Mutations in a minibinder against superoxide dismutase

The target is superoxide dismutase from Geomicrobium.

Target sequence: MIAAVVIQSTVPVEASDPVTSQLVDRDGIPMGLVYLEPDDAGVRVHVSVSGLRPNTNYEFHFHEYAACDAPEFQSAGAYWNPDHESSSVAGELPNIRTDNDGRYSDSIVAEHASLIEGSINNPVLPAGSSLVLERSGARIACGTVEG

Starting binder sequence: MSEEIKIEIEISEKLYEELGVEAEVKLQGKNSLLIIINMYEGSKSSNGLMQVDLEEIKKEKEYTLYVGDKELKVKVKKEKNKIKVEVSE

A model of the two together, with the target as the first chain:
């Protein structure tokens, strides 16, 4: 007998899509996936990314425009900061640190963002945003945030 | 496609009991699944995330997913009125 835990659910076909972002590198090649969900402390950002430098810290931010024109990702704009706070930027995320294989597979919280409809600090609605992975002032990867 | 899709998630007892593996499966559009796996090892948590295009699957397909430094197998099966997602080592 194979012992297993079984969970069953029914999902309406017309249910709201989860909010995801595909990260591409500077050559436009997919290298990561992001999923956003509400968290008591803000927005939980699930991240699966590979092909990065091993054992390395990367900066990670929401940026103001839903655009990721490779290779420089200048079309993403500046850090996303809709309420113009200098000390608590809405687009700020904790840095991520890659493992020995140049991968990061975990979640972090954007403590100044919200997925509440109508919130000024909502990076998905109404206009969207982008997620940009950075190191040493260079934009390494980018993904548009779609709802 | 009809108005609802039934999803069954099966996690091996070893993964569930020993590594605290939990899984969520969400439908994205009409033809994609988002699979989210959390693993809890003592005080450490890890997360794995993948997307699956259901049109690439005739009856079943197996995928590899890294959750932290652990390599897991994720098998997606199309059955007559449900989709099964099986998670194992």
């Amino acid at each position: 007998m194979i012992a297993a835990v079984v969970i069953q659910s029914t999902v309406p076909v017309e249910a709201s899509d989860p909010v995801t972002s595909q990260l591409v590198d500077r050559d436009g090649i997919p290298m990561g996936l992001v999923y956003l969900e509400p968290d008591d402390a803000g927005v939980r950002v699930h991240v699966s990314v590979s092909g990065l430098r091993p054992n390395t810290n990367y900066e990670f931010h929401f940026h103001e425009y839903a655009a990721c024109d490779a290779p420089e990702f200048q079309s993403a704009g500046a850090y996303w900061n809709p309420d113009h706070e200098s000390s608590s930027v809405a687009g700020e995320l904790p840095n991520i640190r890659t493992d020995n294989d140049g991968r990061y597979s975990d979640s972090i919280v954007a403590e100044h963002a919200s997925l509440i409809e109508g919130s000024i600090n909502n990076p998905v609605l109404p206009a969207g945003s982008s997620l940009v992975l950075e190191r040493s002032g260079a934009r390494i990867a980018c993904g548009t945030v779609e709802g | 496609m009809s108005e609802e899709i039934k999803i069954e998630i099966e996690i091996s007892e070893k993964l569930y009991e020993e590594l605290g593996v939990e899984a969520e499966v969400k439908l994205q559009g009409k033809n994609s699944l988002l699979i989210i796996i959390n693993m809890y090892e003592g005080s450490k948590s890890s997360n794995g995330l993948m997307q699956v295009d259901l049109e690439e699957i005739k009856k079943e397909k197996e995928y590899t997913l890294y959750v932290g430094d652990k390599e897991l197998k994720v098998k997606v099966k199309k059955e007559k009125n449900k989709i099964k997602v099986e998670v194992s080592e």

All structures and binding outcomes described here are computed predictions, not measurements.

Glu8Thr+Leu49Met, made in the starting binder, is disfavored by the calculation. Thr8 gains a hydrogen bond to target Gln8 but gives up the glutamate's contact with target Val6. Met49, in the binder's fourth strand, keeps the leucine's contacts with target Leu33, Val34, Tyr35 and His46 and extends to Val47 and Ser48. The contacts do not explain the setback, and neither mutation is kept.

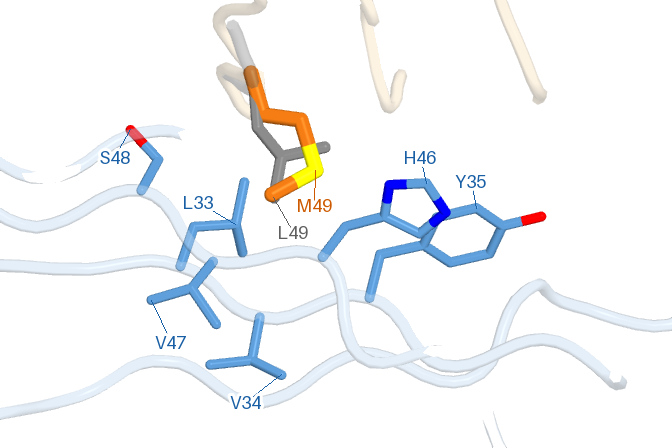
Leu49Met near target Leu33, Tyr35 and His46, with the old side chain in gray, the new one in orange and target residues in blue. These views use one predicted model apiece and draw its polar contacts as dashes; the text follows the consensus of the predictions, so the two can differ.

Lys6Met+Leu49Val is favored and becomes the parent sequence, the best design so far, from which new variants are made and against which they are judged. Position 6 only grazes the target with either side chain. Val49 still rests against target Leu33, Tyr35 and His46, and its backbone now hydrogen-bonds to target Ser48. A short, beta-branched residue suits a strand and may let it settle closer, although the two mutations are not separated.

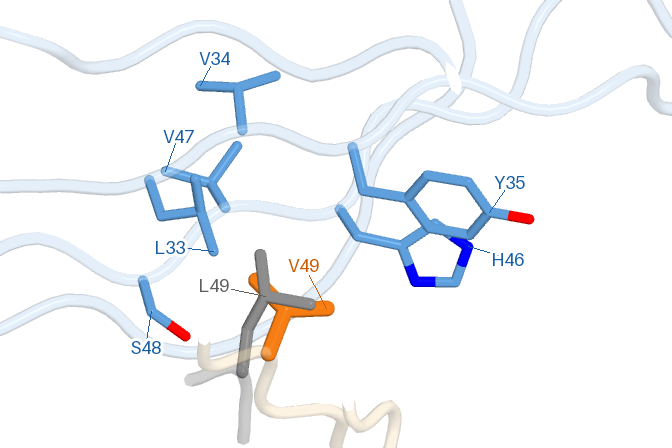
Leu49Val among target Leu33, Tyr35, His46 and Ser48.

The calculation favors Asn47Gly, which is carried forward. In the fourth strand, the asparagine hydrogen-bonds to target His46 and lies against His46, Asp106 and Ser107. Glycine gives these up while keeping the backbone hydrogen bonds to target Ser105 and Asp106, and binder Val49 gains contact with target Val47. Since removing the side chain helps, the asparagine probably crowds a site where the main chains meet.

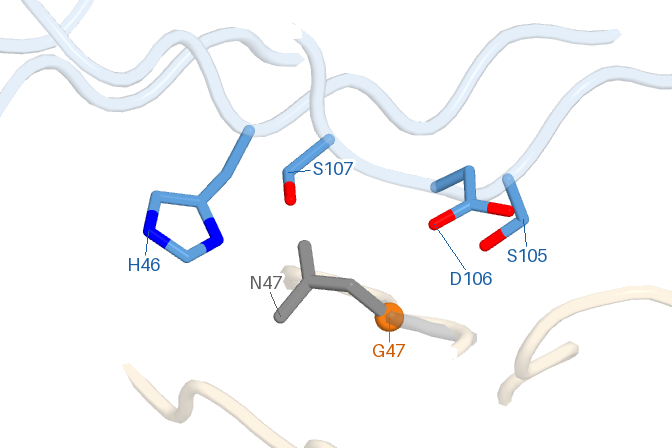
Asn47Gly beside target His46, Ser105, Asp106 and Ser107.

Glu4Trp+Ser12Asp is neither favored nor disfavored, so the parent sequence stands. In the first strand, Glu4 touches target Thr10, whereas the broad indole of Trp4 also covers Val11 and Pro12. Binder position 12 stays at the fringe, near target Ala3 and Ala4. The extra coverage brings no evident benefit in this pair.

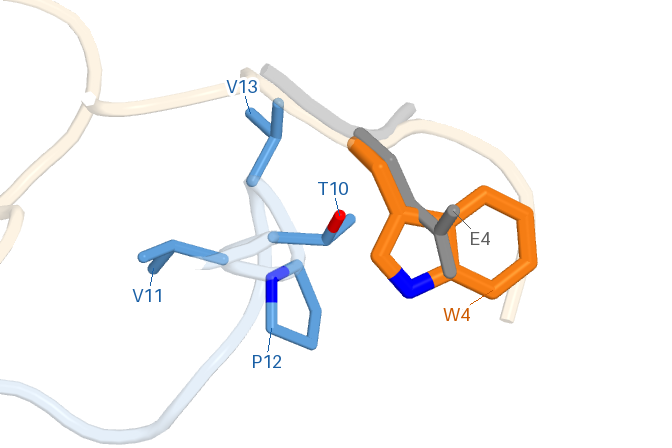
Glu4Trp alongside target Thr10, Val11, Pro12 and Val13.

Lys26Ser is strongly disfavored by the calculation and is dropped. From the second strand, Lys26 lies against target Pro18 and Tyr35, while serine hardly reaches Pro18. Nearby binder Gln28 also loses its hydrogen bonds to target Thr20 and the Pro18 backbone. The lysine's long hydrocarbon stem seems to serve as a packing surface for the two rings, helping hold this strand in place.

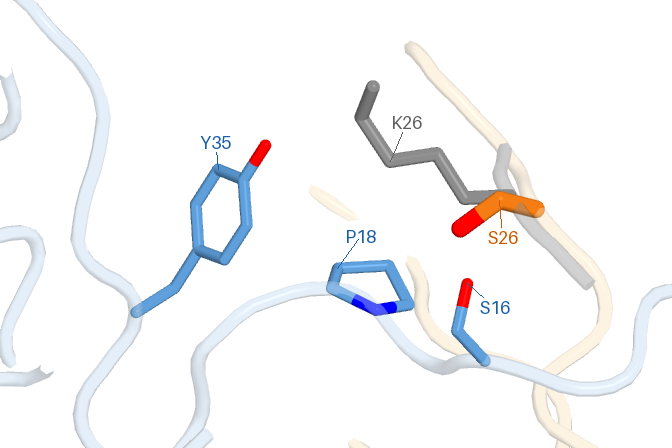
Lys26Ser facing target Ser16, Pro18 and Tyr35.

Met1Arg+Ile36Thr is disfavored, leaving the parent sequence in place. Neither residue at binder position 1 makes a lasting contact. Ile36, in the third strand, sits against target Tyr35 and His46, which the smaller, more polar threonine only brushes. Lost nonpolar packing on these rings is the likelier cause.

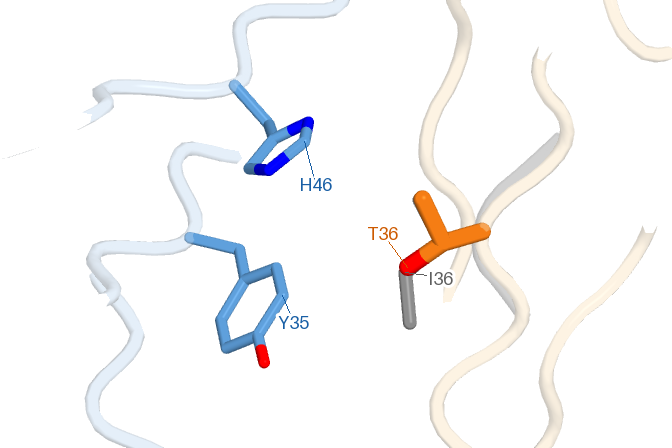
Ile36Thr opposite target Tyr35 and His46.

The calculation strongly disfavors Leu34Phe+Tyr66Glu, and it is set aside. In the parent sequence, third-strand Leu34 fits against target Pro18, Thr20 and Tyr35, while fifth-strand Tyr66 lies along target Arg103 and hydrogen-bonds to it. The variant cannot be placed reliably on the target, so its contacts are unknown. Phenylalanine may be too bulky, or glutamate may be a poor substitute for the ring despite a charge that complements arginine.

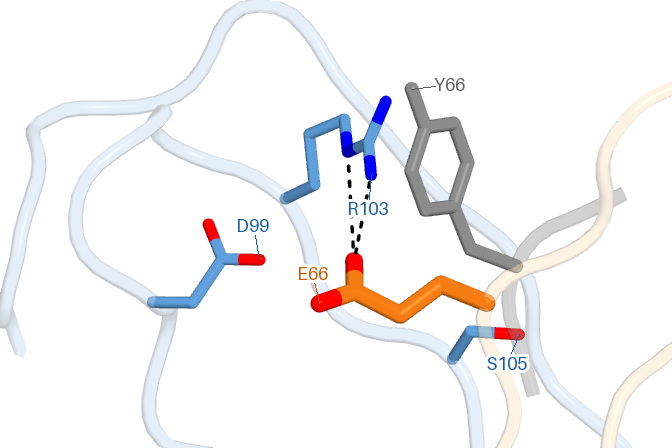
Tyr66Glu with target Asp99, Arg103 and Ser105.

Leu27Thr+Gly47Ser is favored by the calculation and becomes the parent sequence. Thr27, in the second strand, keeps the leucine's contact with target Val11 and hydrogen-bonds to the target Pro12 backbone, while a backbone bond to target Ser16 is lost. Ser47 preserves the backbone bonds to target Ser105 and Asp106, touches Asp106 and restores a hydrogen bond to His46, with less bulk than asparagine. Either small hydroxyl residue, or both, could account for the gain.

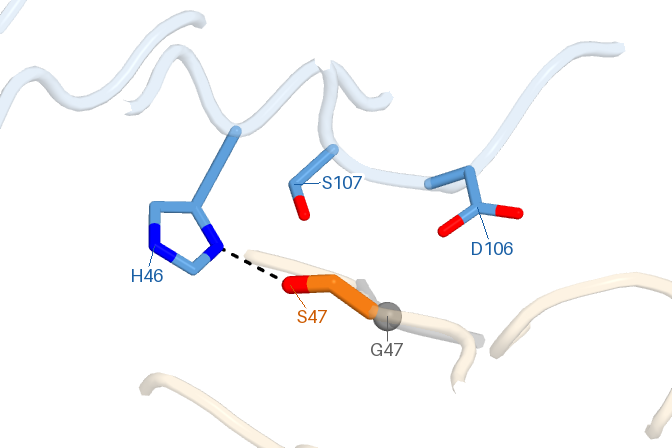
Gly47Ser beside target His46, Asp106 and Ser107.

Met6Glu+Ile11His leaves the prediction essentially unchanged and is not adopted. Position 6 remains marginal. Further along the first strand, Ile11 pairs its backbone with target Val5, whereas His11 loses that bond and only skims target Ala3 and Ala4. A close approach between binder Glu24 and target Glu37 also disappears, and relief of that repulsion might offset the loss.

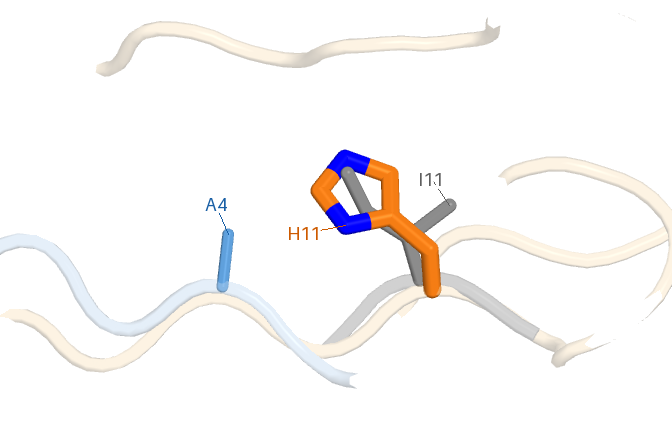
Ile11His near target Ala4, with the old binder laid onto the new pose.

The calculation is indifferent to Glu8Gln+Leu34Val, so the parent sequence is retained. The binder's new glutamine meets target Val6 and Gln8 just as the glutamate does, suggesting that charge is dispensable there. Val34 holds on to target Pro18 and Thr20 but falls short of Tyr35. Elsewhere, binder Ile36 gains contact with target His46 and binder Gln51 leaves target Leu33. A smaller aliphatic residue appears acceptable at position 34.

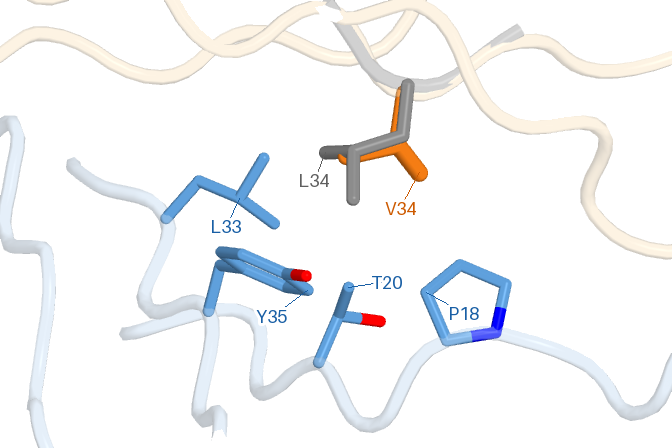
Leu34Val among target Pro18, Thr20, Leu33 and Tyr35.

Ser45Tyr+Ser46Asn comes out level with the parent sequence and is not kept. Both serines, in the fourth strand, make only glancing contact with target Asp106. Tyr45 reaches loosely toward target Arg44, His46 and Ser107 as well, and Asn46 touches and hydrogen-bonds to target Asp106. Binder Ser47 meanwhile stops packing against that aspartate, so contact may simply be redistributed.

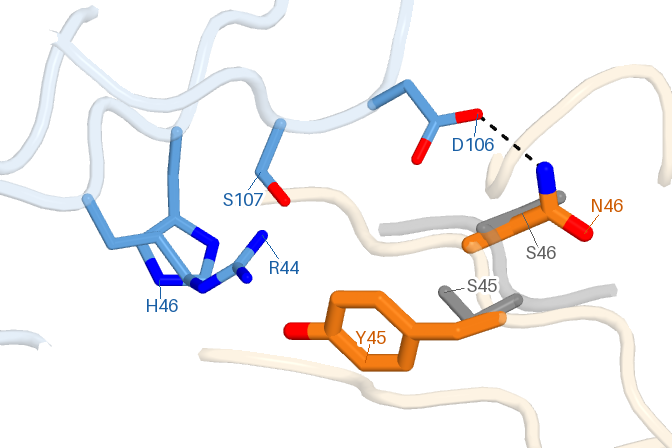
Ser45Tyr+Ser46Asn near target Arg44, His46, Asp106 and Ser107.

Glu10Pro+Leu34Arg is heavily disfavored and is discarded. In the parent sequence, Glu10 lies against target Ala4 and Val6, and Leu34 against target Pro18, Thr20 and Tyr35. No trustworthy arrangement emerges for the variant. Proline lacks an amide hydrogen and could distort the first strand, while arginine brings length and charge to a largely nonpolar patch. Either could be responsible.

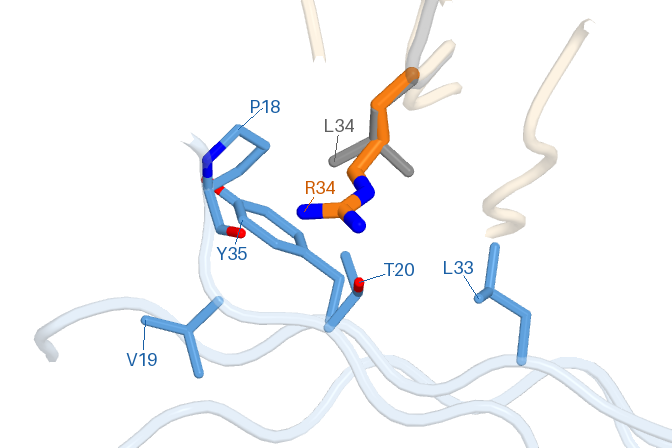
Leu34Arg near target Pro18, Thr20 and Tyr35, with the variant laid onto the earlier design's pose.

For Ile5Gln+Glu13Tyr the calculation shows no clear preference, and the parent sequence stays. Gln5 keeps the first strand's backbone pairing with target Val11 but loses the isoleucine's contact with target Val13. Tyr13, in the binder's helix, gives up a backbone bond to target Ala3 and leans on both Ile2 and Ala3. The lost contacts may be minor, or the ring may compensate for them.

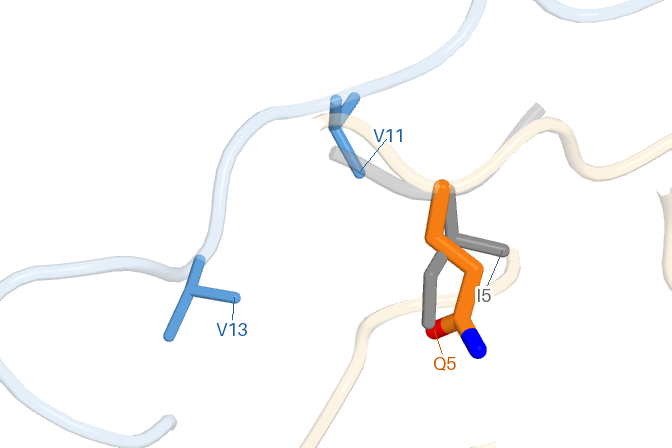
Ile5Gln next to target Val11 and Val13.

Glu13Asp makes no appreciable difference and is not carried forward. Aspartate preserves both the backbone hydrogen bond and the packing with target Ala3, although binder Thr27 loses touch with target Val11. An interaction made largely through the main chain would be expected to tolerate a shorter side chain.

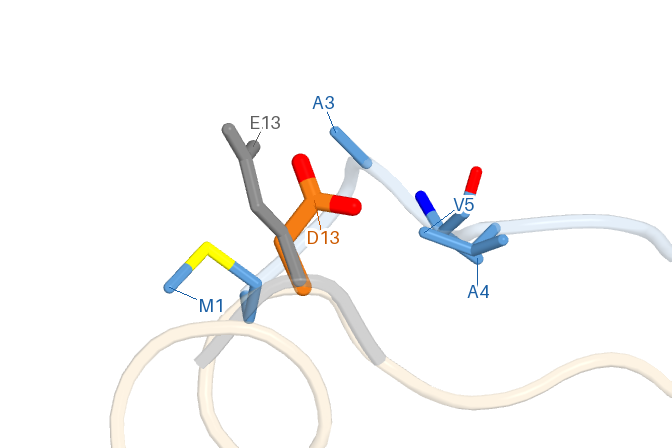
Glu13Asp near target Met1, Ala3, Ala4 and Val5.

Glu8Leu+Ser47Arg is strongly disfavored by the calculation and is rejected. Leu8 keeps the contacts with target Val6 and Gln8. Arg47 presses against target Arg44, His46 and Ser107, placing its positive charge close to that of Arg44. The serine's hydrogen bonds to target His46 and Ser105 vanish, as does the backbone bond from binder Val49 to target Ser48. Crowding and repulsion at position 47 are the most plausible explanation, though that mutation is not tested alone.

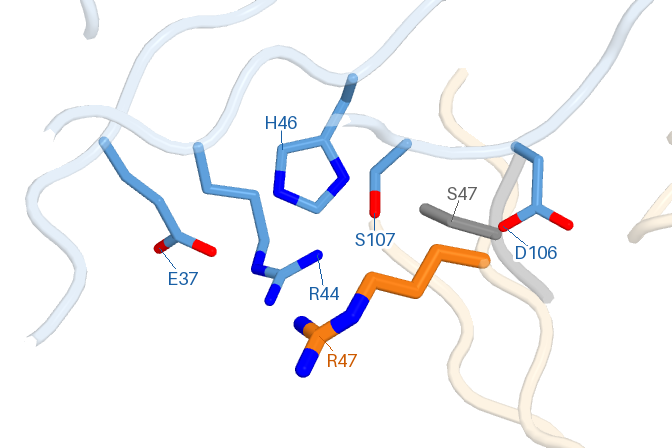
Ser47Arg among target Glu37, Arg44, His46, Asp106 and Ser107.

The calculation treats Gly29Ala+Tyr66Leu as roughly equivalent to the parent sequence, which is kept. Ala29, in a loop, loses the glycine's backbone bond to target Asp17, and binder Gln28 loses contact with Asp17 and its bond to the target Pro18 backbone. Leu66 lacks the tyrosine's hydrogen bond to target Arg103 but rests against Arg103 and Ser105, while binder Glu71 forms a salt bridge with that arginine. Gains and losses may cancel.

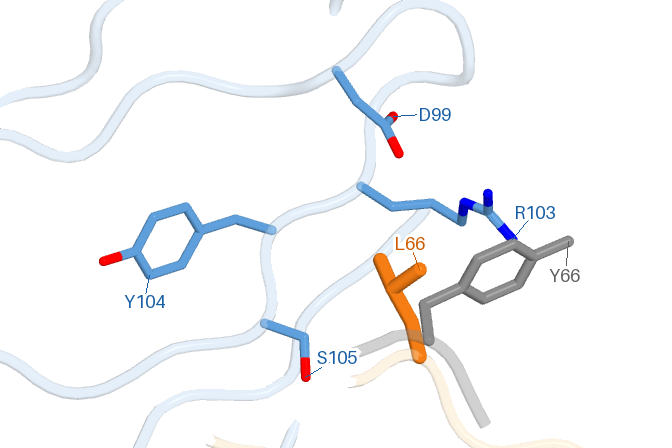
Tyr66Leu beside target Asp99, Arg103, Tyr104 and Ser105.

Glu3Tyr+Val67Tyr is disfavored, and neither mutation is retained. Tyr3, in the binder's opening loop, makes the same backbone bond and packing with target Val13 as the glutamate. Position 67, in the fifth strand, scarcely meets target Ser105 with either residue. Binder Glu8 even gains a hydrogen bond to target Gln8, so the contacts leave this result unexplained.

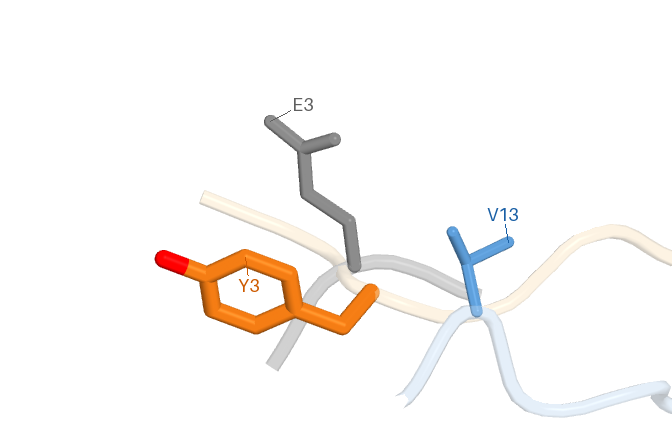
Glu3Tyr next to target Val13.

Met6Glu alone is neutral in the calculation and does not displace the parent sequence. Methionine lightly brushes target Gln8, Ser9 and Thr10, and glutamate does the same with Gln8 and Ser9, while binder Glu10 loses contact with target Val6. The similar showing of a nonpolar and an acidic residue fits a side chain that contributes little to the interface.

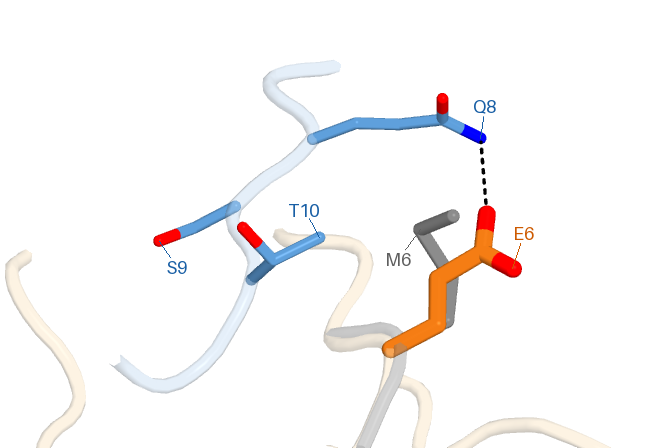
Met6Glu alongside target Gln8, Ser9 and Thr10.

The best design overall carries Lys6Met+Leu27Thr+Asn47Ser+Leu49Val, with position 47 reached by way of glycine. The calculation strongly favors it over the starting binder and predicts its interface with confidence.

Final binder sequence: MSEEIMIEIEISEKLYEELGVEAEVKTQGKNSLLIIINMYEGSKSSSGVMQVDLEEIKKEKEYTLYVGDKELKVKVKKEKNKIKVEVSE

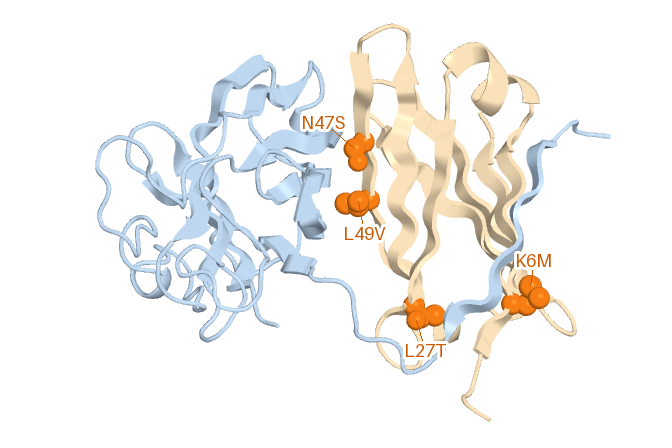
The whole final complex, with the target in pale blue, the binder in pale orange and side chains that differ from the start as orange spheres.

The predictions favor a binder that pairs its backbone with the target in two places. Binder residues 3, 5, 7, 9, 11 and 13 run antiparallel to the target segment from Val13 to Ala3, and binder Ser47 and Gly68 pair with target Asp106 and Ser105, respectively. The first strand accepts varied side chains, though proline is a risk there, and larger residues that merely add surface bring no clear reward.

Side chains appear to matter most around target Pro18, Thr20, Leu33, Tyr35 and His46. Here the predictions favor a long side chain such as lysine at binder position 26, supported by the hydrogen bonds of Gln28, and a small residue, serine or glycine, at 47. Evidence from paired mutations is less certain but points to threonine at 27, leucine or valine at 34, isoleucine at 36, valine at 49, and tyrosine or leucine at 66 against target Arg103.

The clearest change to avoid is cutting binder Lys26 down to serine. Disfavored pairs also caution against phenylalanine or arginine at 34, a small polar residue at 36, glutamate at 66, and a large positive side chain at 47 beside target Arg44.